Client: The site's most distinctive residue is a phenylalanine on a greasy loop of the target, a DUF2147 domain-containing protein from Echinicola. My starting design is a 63-residue minibinder.

Target: MTKVKLLLFSINMFFIWPIMAQDGEEILGEWVTSDGTAKLEIEKEKDSFFARVVWLANPNENGAPKLDHQNADRSLRQRPILGLKIIKSLQYKDGKWVDGELYDPESGETYSCQLKLDDKGVLEVRGYLGMPVFGRSVFWNRAK

Starting binder: MFFSMREMLKEILEELKKKPNSSSSYLIREIEKYLKEGNPSITIKAIRKALKEYYLEEKKKKQ

Folding the sequences together gives this model.
């Protein structure tokens, strides 16, 4: 039943962390991919979490915005990558964000997804097929 | 945050081979077939389906 008290670096410049802080809300905000090429905004809607592309290091291709060209659905290929919801439907359970969907516009592939936040504040984003063991992880850092 | 399906399948194959059993041998063969053939479009849907079926069987064993 332990609440998320792991914002130890926040240093309590304020009074005690409010009890009404929602479970799993520590991942909200802006994150940058480990290679520095994209920033994602994690937001919550009702009881689920999603991530949206809010910045790209290279947002244009041939003088126009990069588009979702690899999408299997032809009708979606003309939408910009900037602004896309690439992770959705995450549910916070037992210290993890699980049961999500991850869309990778670079490959056009969709994966199951779960996130974990380590004690150093690094966000592990795991995309997988079928079971979490059948997957790969990338790591995001909180944007400064 | 970008993935390669071939790279992911190579990693999955390595995991399955570490502790093979009768329920994983079919899946191992299908992934190896996908990685060796020059027409990968024919098998990726089958591999996704096989991974889901493998997962459901493993889940059922825990019940």
């Amino acid at each position: 039943m332990t609440k998320v008290k792991l914002l130890l670096f926040s240093i309590n410049m304020f009074f005690i962390w409010p009890i009404m802080a929602q479970d799993g809300e520590e991942i909200l905000g802006e994150w940058v991919t480990s290679d520095g090429t994209a920033k994602l905004e994690i937001e919550k809607e009702k009881d689920s979490f999603f991530a949206r592309v809010v910045w790209l290091a290279n947002p244009n291709e041939n003088g126009a915005p990069k588009l979702d060209h690899q999408n299997a659905d032809r009708s979606l290929r003309q939408r910009p990558i900037l602004g896309l919801k690439i992770i959705k439907s995450l549910q916070y359970k037992d210290g993890k964000w699980v049961d999500g969907e991850l869309y990778d516009p670079e490959s056009g592939e969709t994966y199951s997804c779960q996130l974990k936040l380590d004690d150093k504040g690094v966000l592990e984003v795991r995309g997988y097929l079928g079971m979490p063991v059948f997957g790969r992880s990338v790591f995001w850092n909180r944007a400064k | 945050m970008f993935f390669s399906m071939r790279e992911m399948l190579k990693e999955i194959l390595e995991e399955l081979k570490k502790k093979p059993n009768s329920s994983s041998s079919y899946l191992i063969r299908e992934i190896e077939k996908y990685l060796k053939e020059g027409n990968p479009s024919i098998t990726i849907k089958a591999i996704r389906k096989a991974l889901k079926e493998y997962y459901l069987e493993e889940k059922k064993k825990k019940q």

Consultant: That is the target's F134, near L129 and M131. The neighboring strands carry Y111, R136 and E109. All structures and binding effects here are computed estimates, untested by experiment.

Client: The binder's R48, in helix 3, forms a salt bridge with the target's E109. Is R48W predicted to bind more strongly than the starting design?

Consultant: No, more weakly. The mutant has no reliable modeled pose. Tryptophan is bulky and uncharged, so it probably cannot replace arginine's polar link.

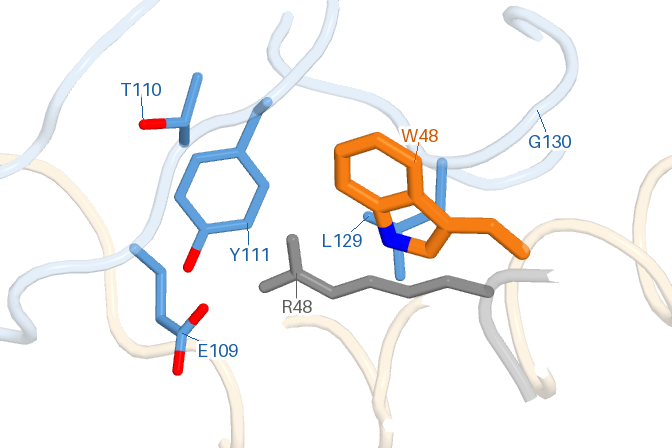
R48W near target E109, T110 and L129, with the old side chain gray, the new one orange and target residues blue. These views use one predicted model apiece and draw its polar contacts as dashes; the text goes by what most predictions agree on, which may be fewer bonds.

Client: F2, in the binder's opening loop, lies against target D104, P105 and E106. Is F2V deleterious?

Consultant: No, it is predicted to be neutral. Valine only grazes target V138. The binder's L16 loses its contact while M8, K52 and Y55 gain some, which may compensate.

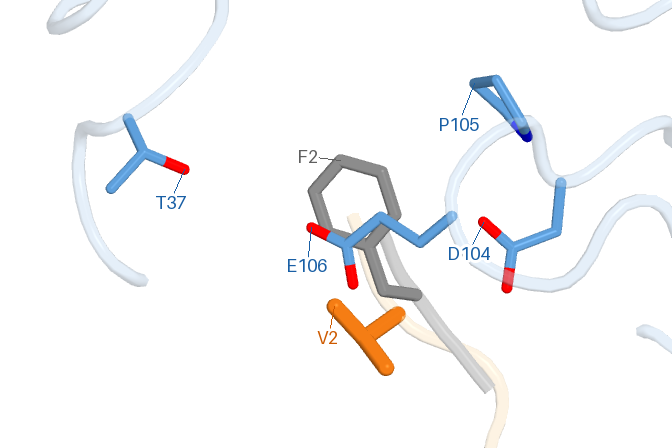
F2V with target D104, P105 and E106.

Client: Does F2L, at that same spot, help or hurt?

Consultant: Neither, in the prediction. Leucine retains only the contact with target D104, so the ring seems dispensable in this pose.

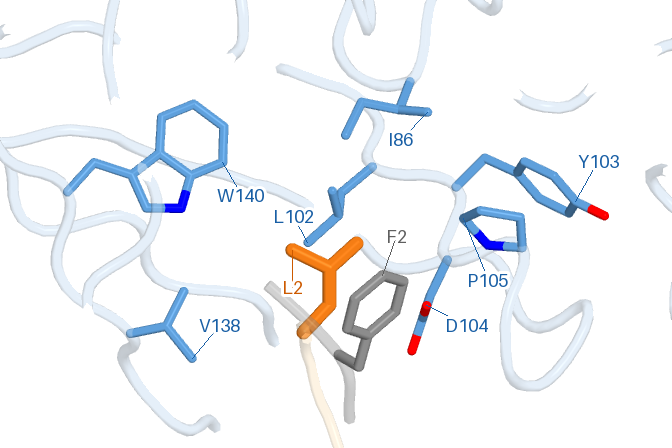
F2L with target I86, L102 and D104.

Client: F2Y adds a hydroxyl to that ring. Is it a stronger binder than the running best?

Consultant: No, it is computed to be equivalent. Tyrosine just brushes target D104, E106 and V138, apparently finding no use for its hydroxyl.

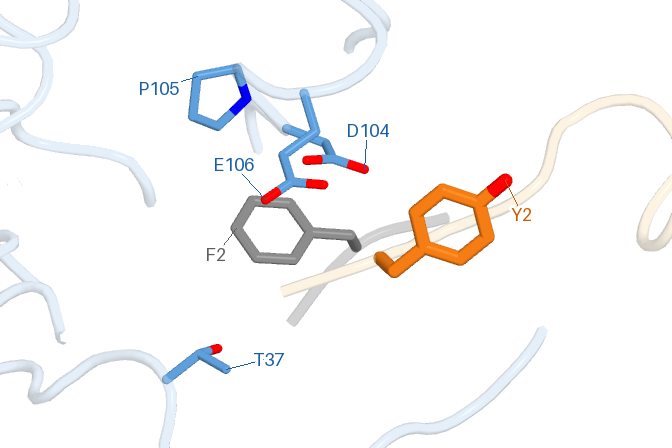
F2Y with target D104, P105 and E106.

Client: The binder's M8, in helix 1, nestles among target Y111, G127, L129, G135 and R136. Is M8S deleterious?

Consultant: Yes, deleterious by prediction, and the pose becomes uncertain. Glycines leave room on a protein's surface, and serine is probably too short and polar to fill it as methionine does.

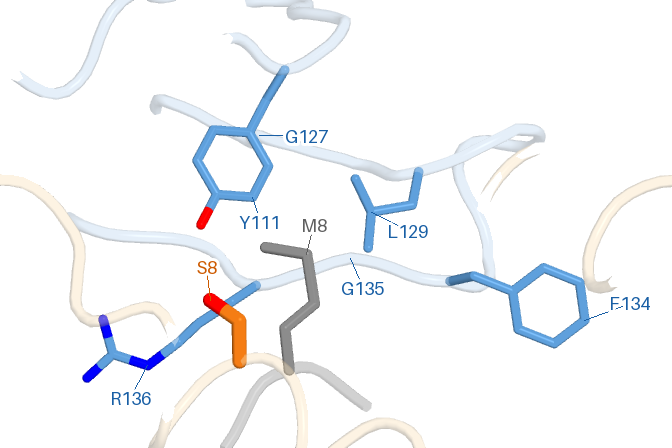
M8S with target Y111, G127, L129 and R136.

Client: R48L replaces the partner of target E109 with an aliphatic residue. Does it help or hurt?

Consultant: It is expected to hurt, again with no dependable pose. Both hydrophobic replacements fare worse, suggesting that this position needs arginine's charge or hydrogen bonding.

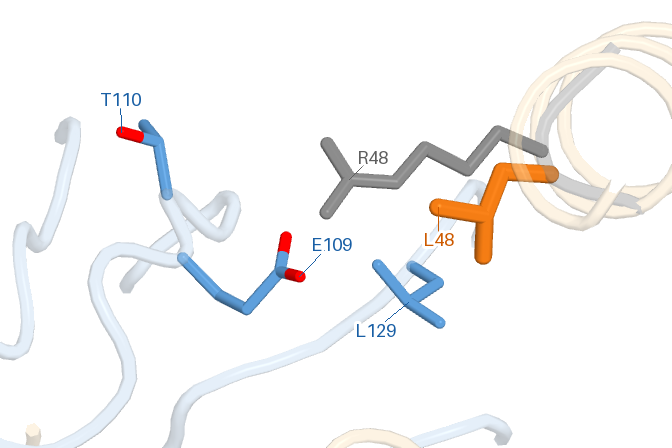
R48L, overlaid on the earlier pose, with target E109, T110 and L129.

Client: The binder's L9 has no consistent target contact. Does L9I bind more strongly?

Consultant: No, the predicted binding is equivalent. Isoleucine only skims target L129, probably too lightly to matter.

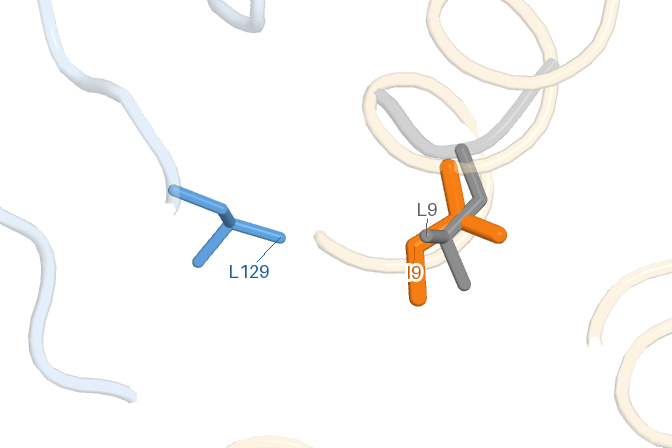
L9I beside target L129.

Client: The binder's L16 rests on target F134. Is L16A deleterious?

Consultant: No, neutral in the model. Alanine loses that contact, while the binder's M1 picks up target E106 and M5 picks up L129. The leucine's contact looks peripheral.

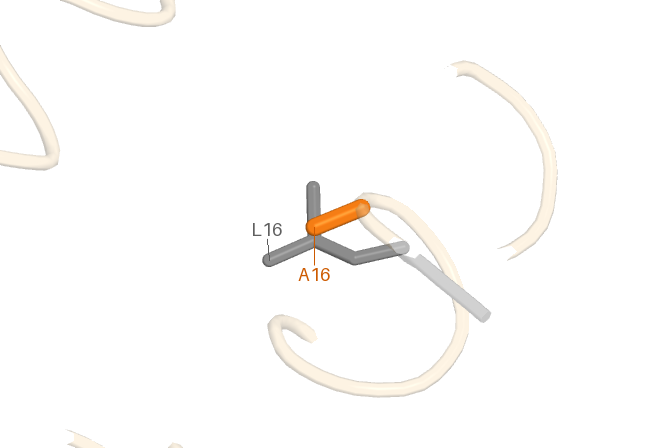
L16A, with the old binder overlaid on the new pose and no target residue near enough to draw.

Client: E11, in the binder's first helix, lies along target R136 and forms a salt bridge with it. Does E11Q help or hurt?

Consultant: Neither, as predicted. Glutamine stays against R136 without the charge pairing, so glutamate's bridge seems to add little.

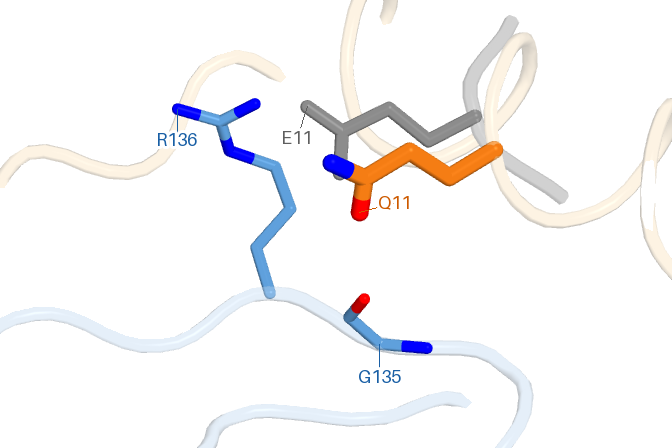
E11Q with target G135 and R136.

Client: E11D keeps the charge facing R136 on a shorter side chain. Is it stronger than the running best?

Consultant: Yes, far stronger in the prediction, and it becomes the running best. Aspartate keeps the bridge. The binder's F2 gains a backbone hydrogen bond to target D104, while M1 meets E106 and M5 meets L129. Since the longer glutamate and glutamine perform alike, the shorter reach may be what lets the binder settle.

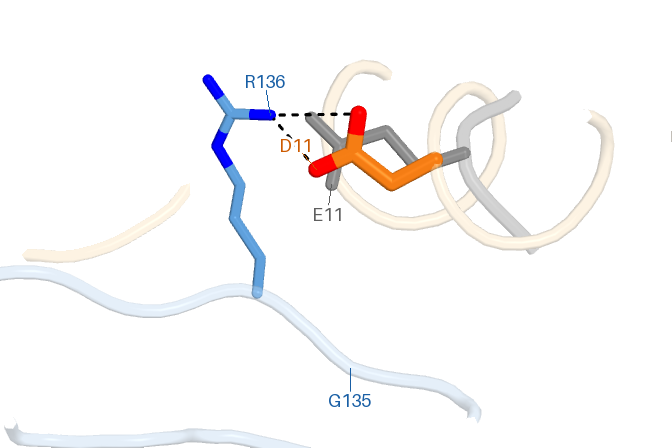
E11D with target G135 and R136.

Client: With E11D carried forward, the binder's L51 in helix 3 contacts target L129 and F134. Is L51M deleterious?

Consultant: Yes, predicted binding falls sharply. Methionine touches the same residues, but the binder's M5, M8 and K52 lose contacts with target L129, G127 and G130, respectively. Leucine's compact, branched shape may seat the helices better.

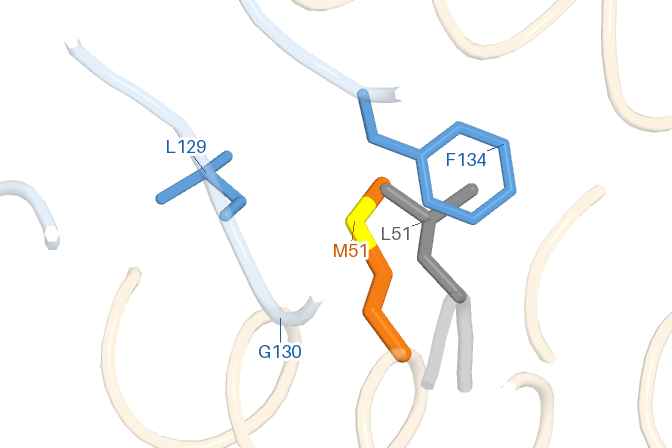
L51M with target L129, G130 and F134.

Client: The binder's E7 only brushes target R136. Does E7I help or hurt?

Consultant: It hurts in the model. Isoleucine makes fuller contact with R136, but the binder's M1 lets go of target E106, and F2 of W140. Removing an acid near the arginine may contribute, though the contacts don't establish that.

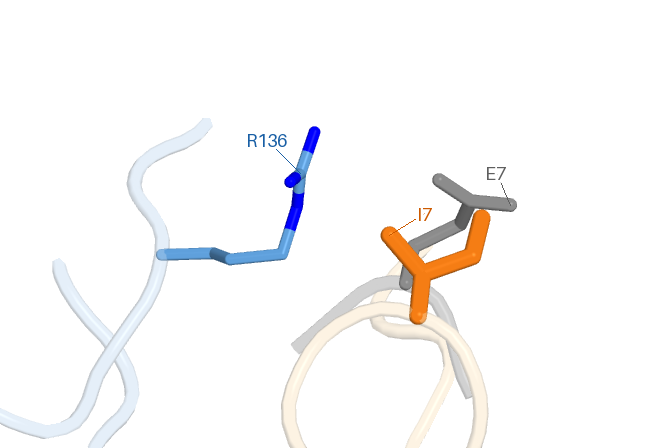
E7I beside target R136.

Client: The binder's Y55 covers target M131, V133 and F134. Is Y55R a stronger binder?

Consultant: No, it is expected to be weaker. Arginine keeps only M131, and the binder's M8 and K52 also lose contacts. An aromatic ring probably suits this greasy loop better than a charge does.

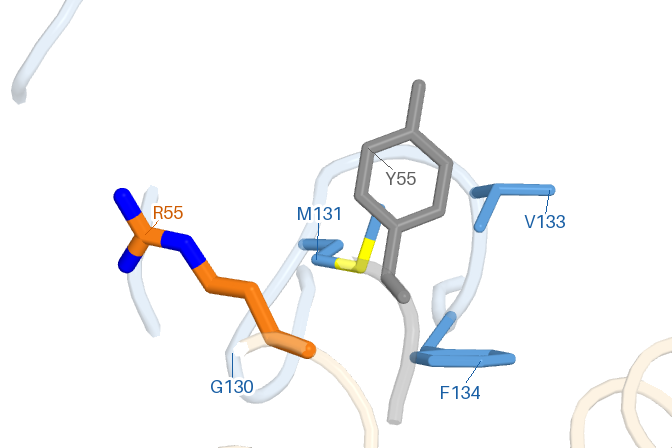
Y55R with target M131, V133 and F134.

Client: The binder's F3 sits against target Y111, G127, R136 and V138, with a backbone hydrogen bond to D104. Is F3W deleterious?

Consultant: Yes, by prediction. Tryptophan reaches target L102 and V125 and hydrogen-bonds to the backbone of V125 and R136. However, the D104 bond goes, and the binder's M1 and F2 lose E106 and I86. The larger ring may displace its neighbors.

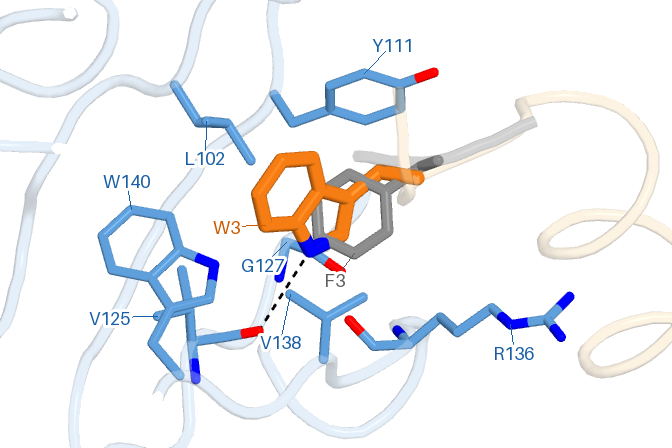
F3W with target L102, Y111, V125 and R136.

Client: L51Q puts an amide in place of the leucine against target L129 and F134. Does it help or hurt?

Consultant: It is predicted to hurt badly, and no trustworthy pose emerges. Burying a polar group there is probably costly. Taken with L51M, this suggests that both shape and hydrophobicity matter.

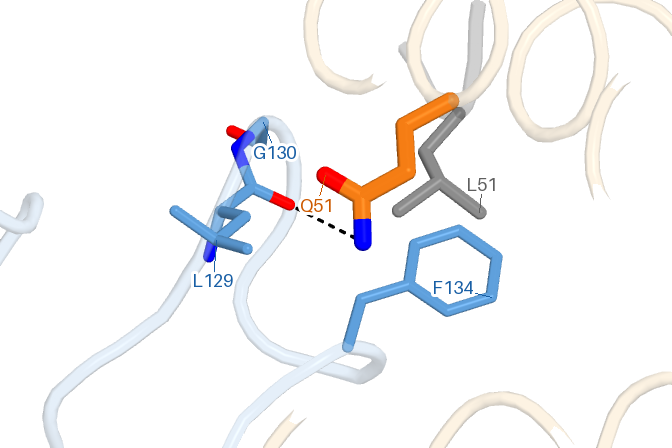
L51Q with target L129, G130 and F134.

Client: In the running best, the binder's F2 contacts target I86, L102, D104 and W140, with a backbone bond to D104. Is F2L stronger on this background?

Consultant: No, far weaker as computed. Leucine merely grazes D104, and the binder's M1 and M8 lose E106 and R136. This substitution is neutral in the starting design, so the ring apparently matters once it occupies a hydrophobic niche.

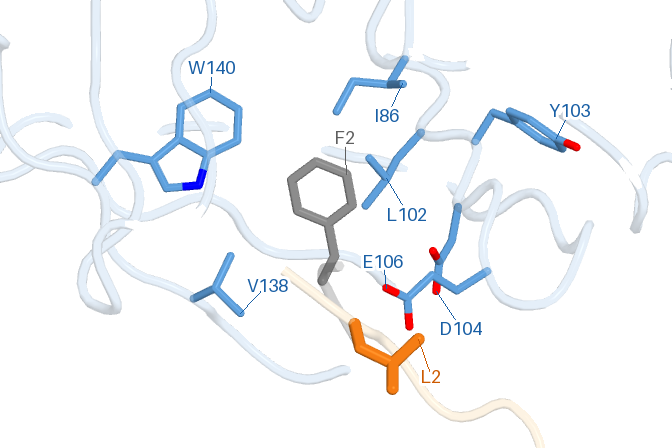
F2L with target I86, L102, D104 and W140.

Client: F3M swaps the ring against target Y111, G127, R136 and V138 for a flexible chain. Is it deleterious?

Consultant: No, it is predicted to be highly advantageous, and it becomes the running best. Methionine contacts target L102, Y111, R136 and V138, with its backbone now bonded to Y111. The binder's F2 gives up side-chain contact with D104 and W140 and gains target T33, A38 and L40. Unlike tryptophan, a slimmer residue probably leaves its neighbor room to settle.

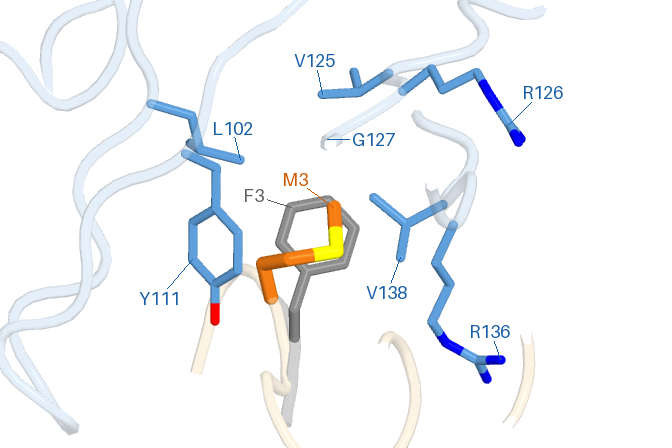
F3M with target L102, Y111, R136 and V138.

Client: With F3M/E11D in place, the binder's L16 still touches target F134. Does L16M help or hurt?

Consultant: It hurts greatly in the prediction. Methionine makes no lasting contact, and the distant binder residue F2 loses target L40, V53 and its D104 bond. L16A also gives up F134 yet is neutral in the starting design, so the local contacts don't explain this drop.

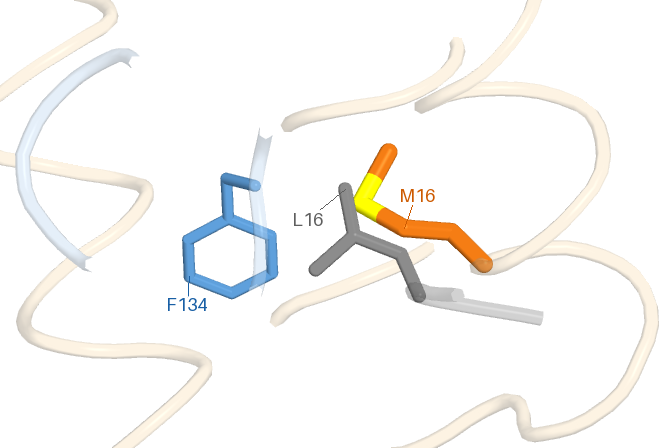
L16M beside target F134.

Client: Which design is best overall?

Consultant: F3M/E11D, with a confidently modeled interface and far better predicted binding than the start.

Final binder: MFMSMREMLKDILEELKKKPNSSSSYLIREIEKYLKEGNPSITIKAIRKALKEYYLEEKKKKQ

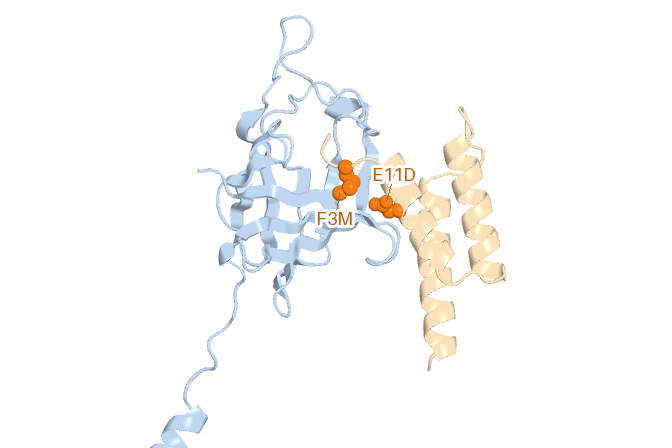
The final complex, with the target pale blue, the binder pale orange and the changed side chains as orange spheres.

Client: What does this target want from a binder?

Consultant: The predictions favor hydrophobic side chains of well-matched size. In the binder's opening loop, that means phenylalanine at 2 against target L40, V53 and I86, and methionine at 3 beside Y111 and V138, with backbone bonds to D104 and Y111. In helix 1, they favor M8 over the target's glycines and a short acid at 11 for R136. In helix 3, they favor L51 and Y55 against the target's F134 loop, plus R48, which in the final model bonds to the backbone of target T110.

They disfavor extra bulk at binder position 3, isoleucine at 7, a small polar residue at 8, hydrophobic replacements at 48, methionine at 16 or 51, and an amide at 51 or positive charge at 55. Position 2 shows that a substitution tolerated in one pose can be costly in another.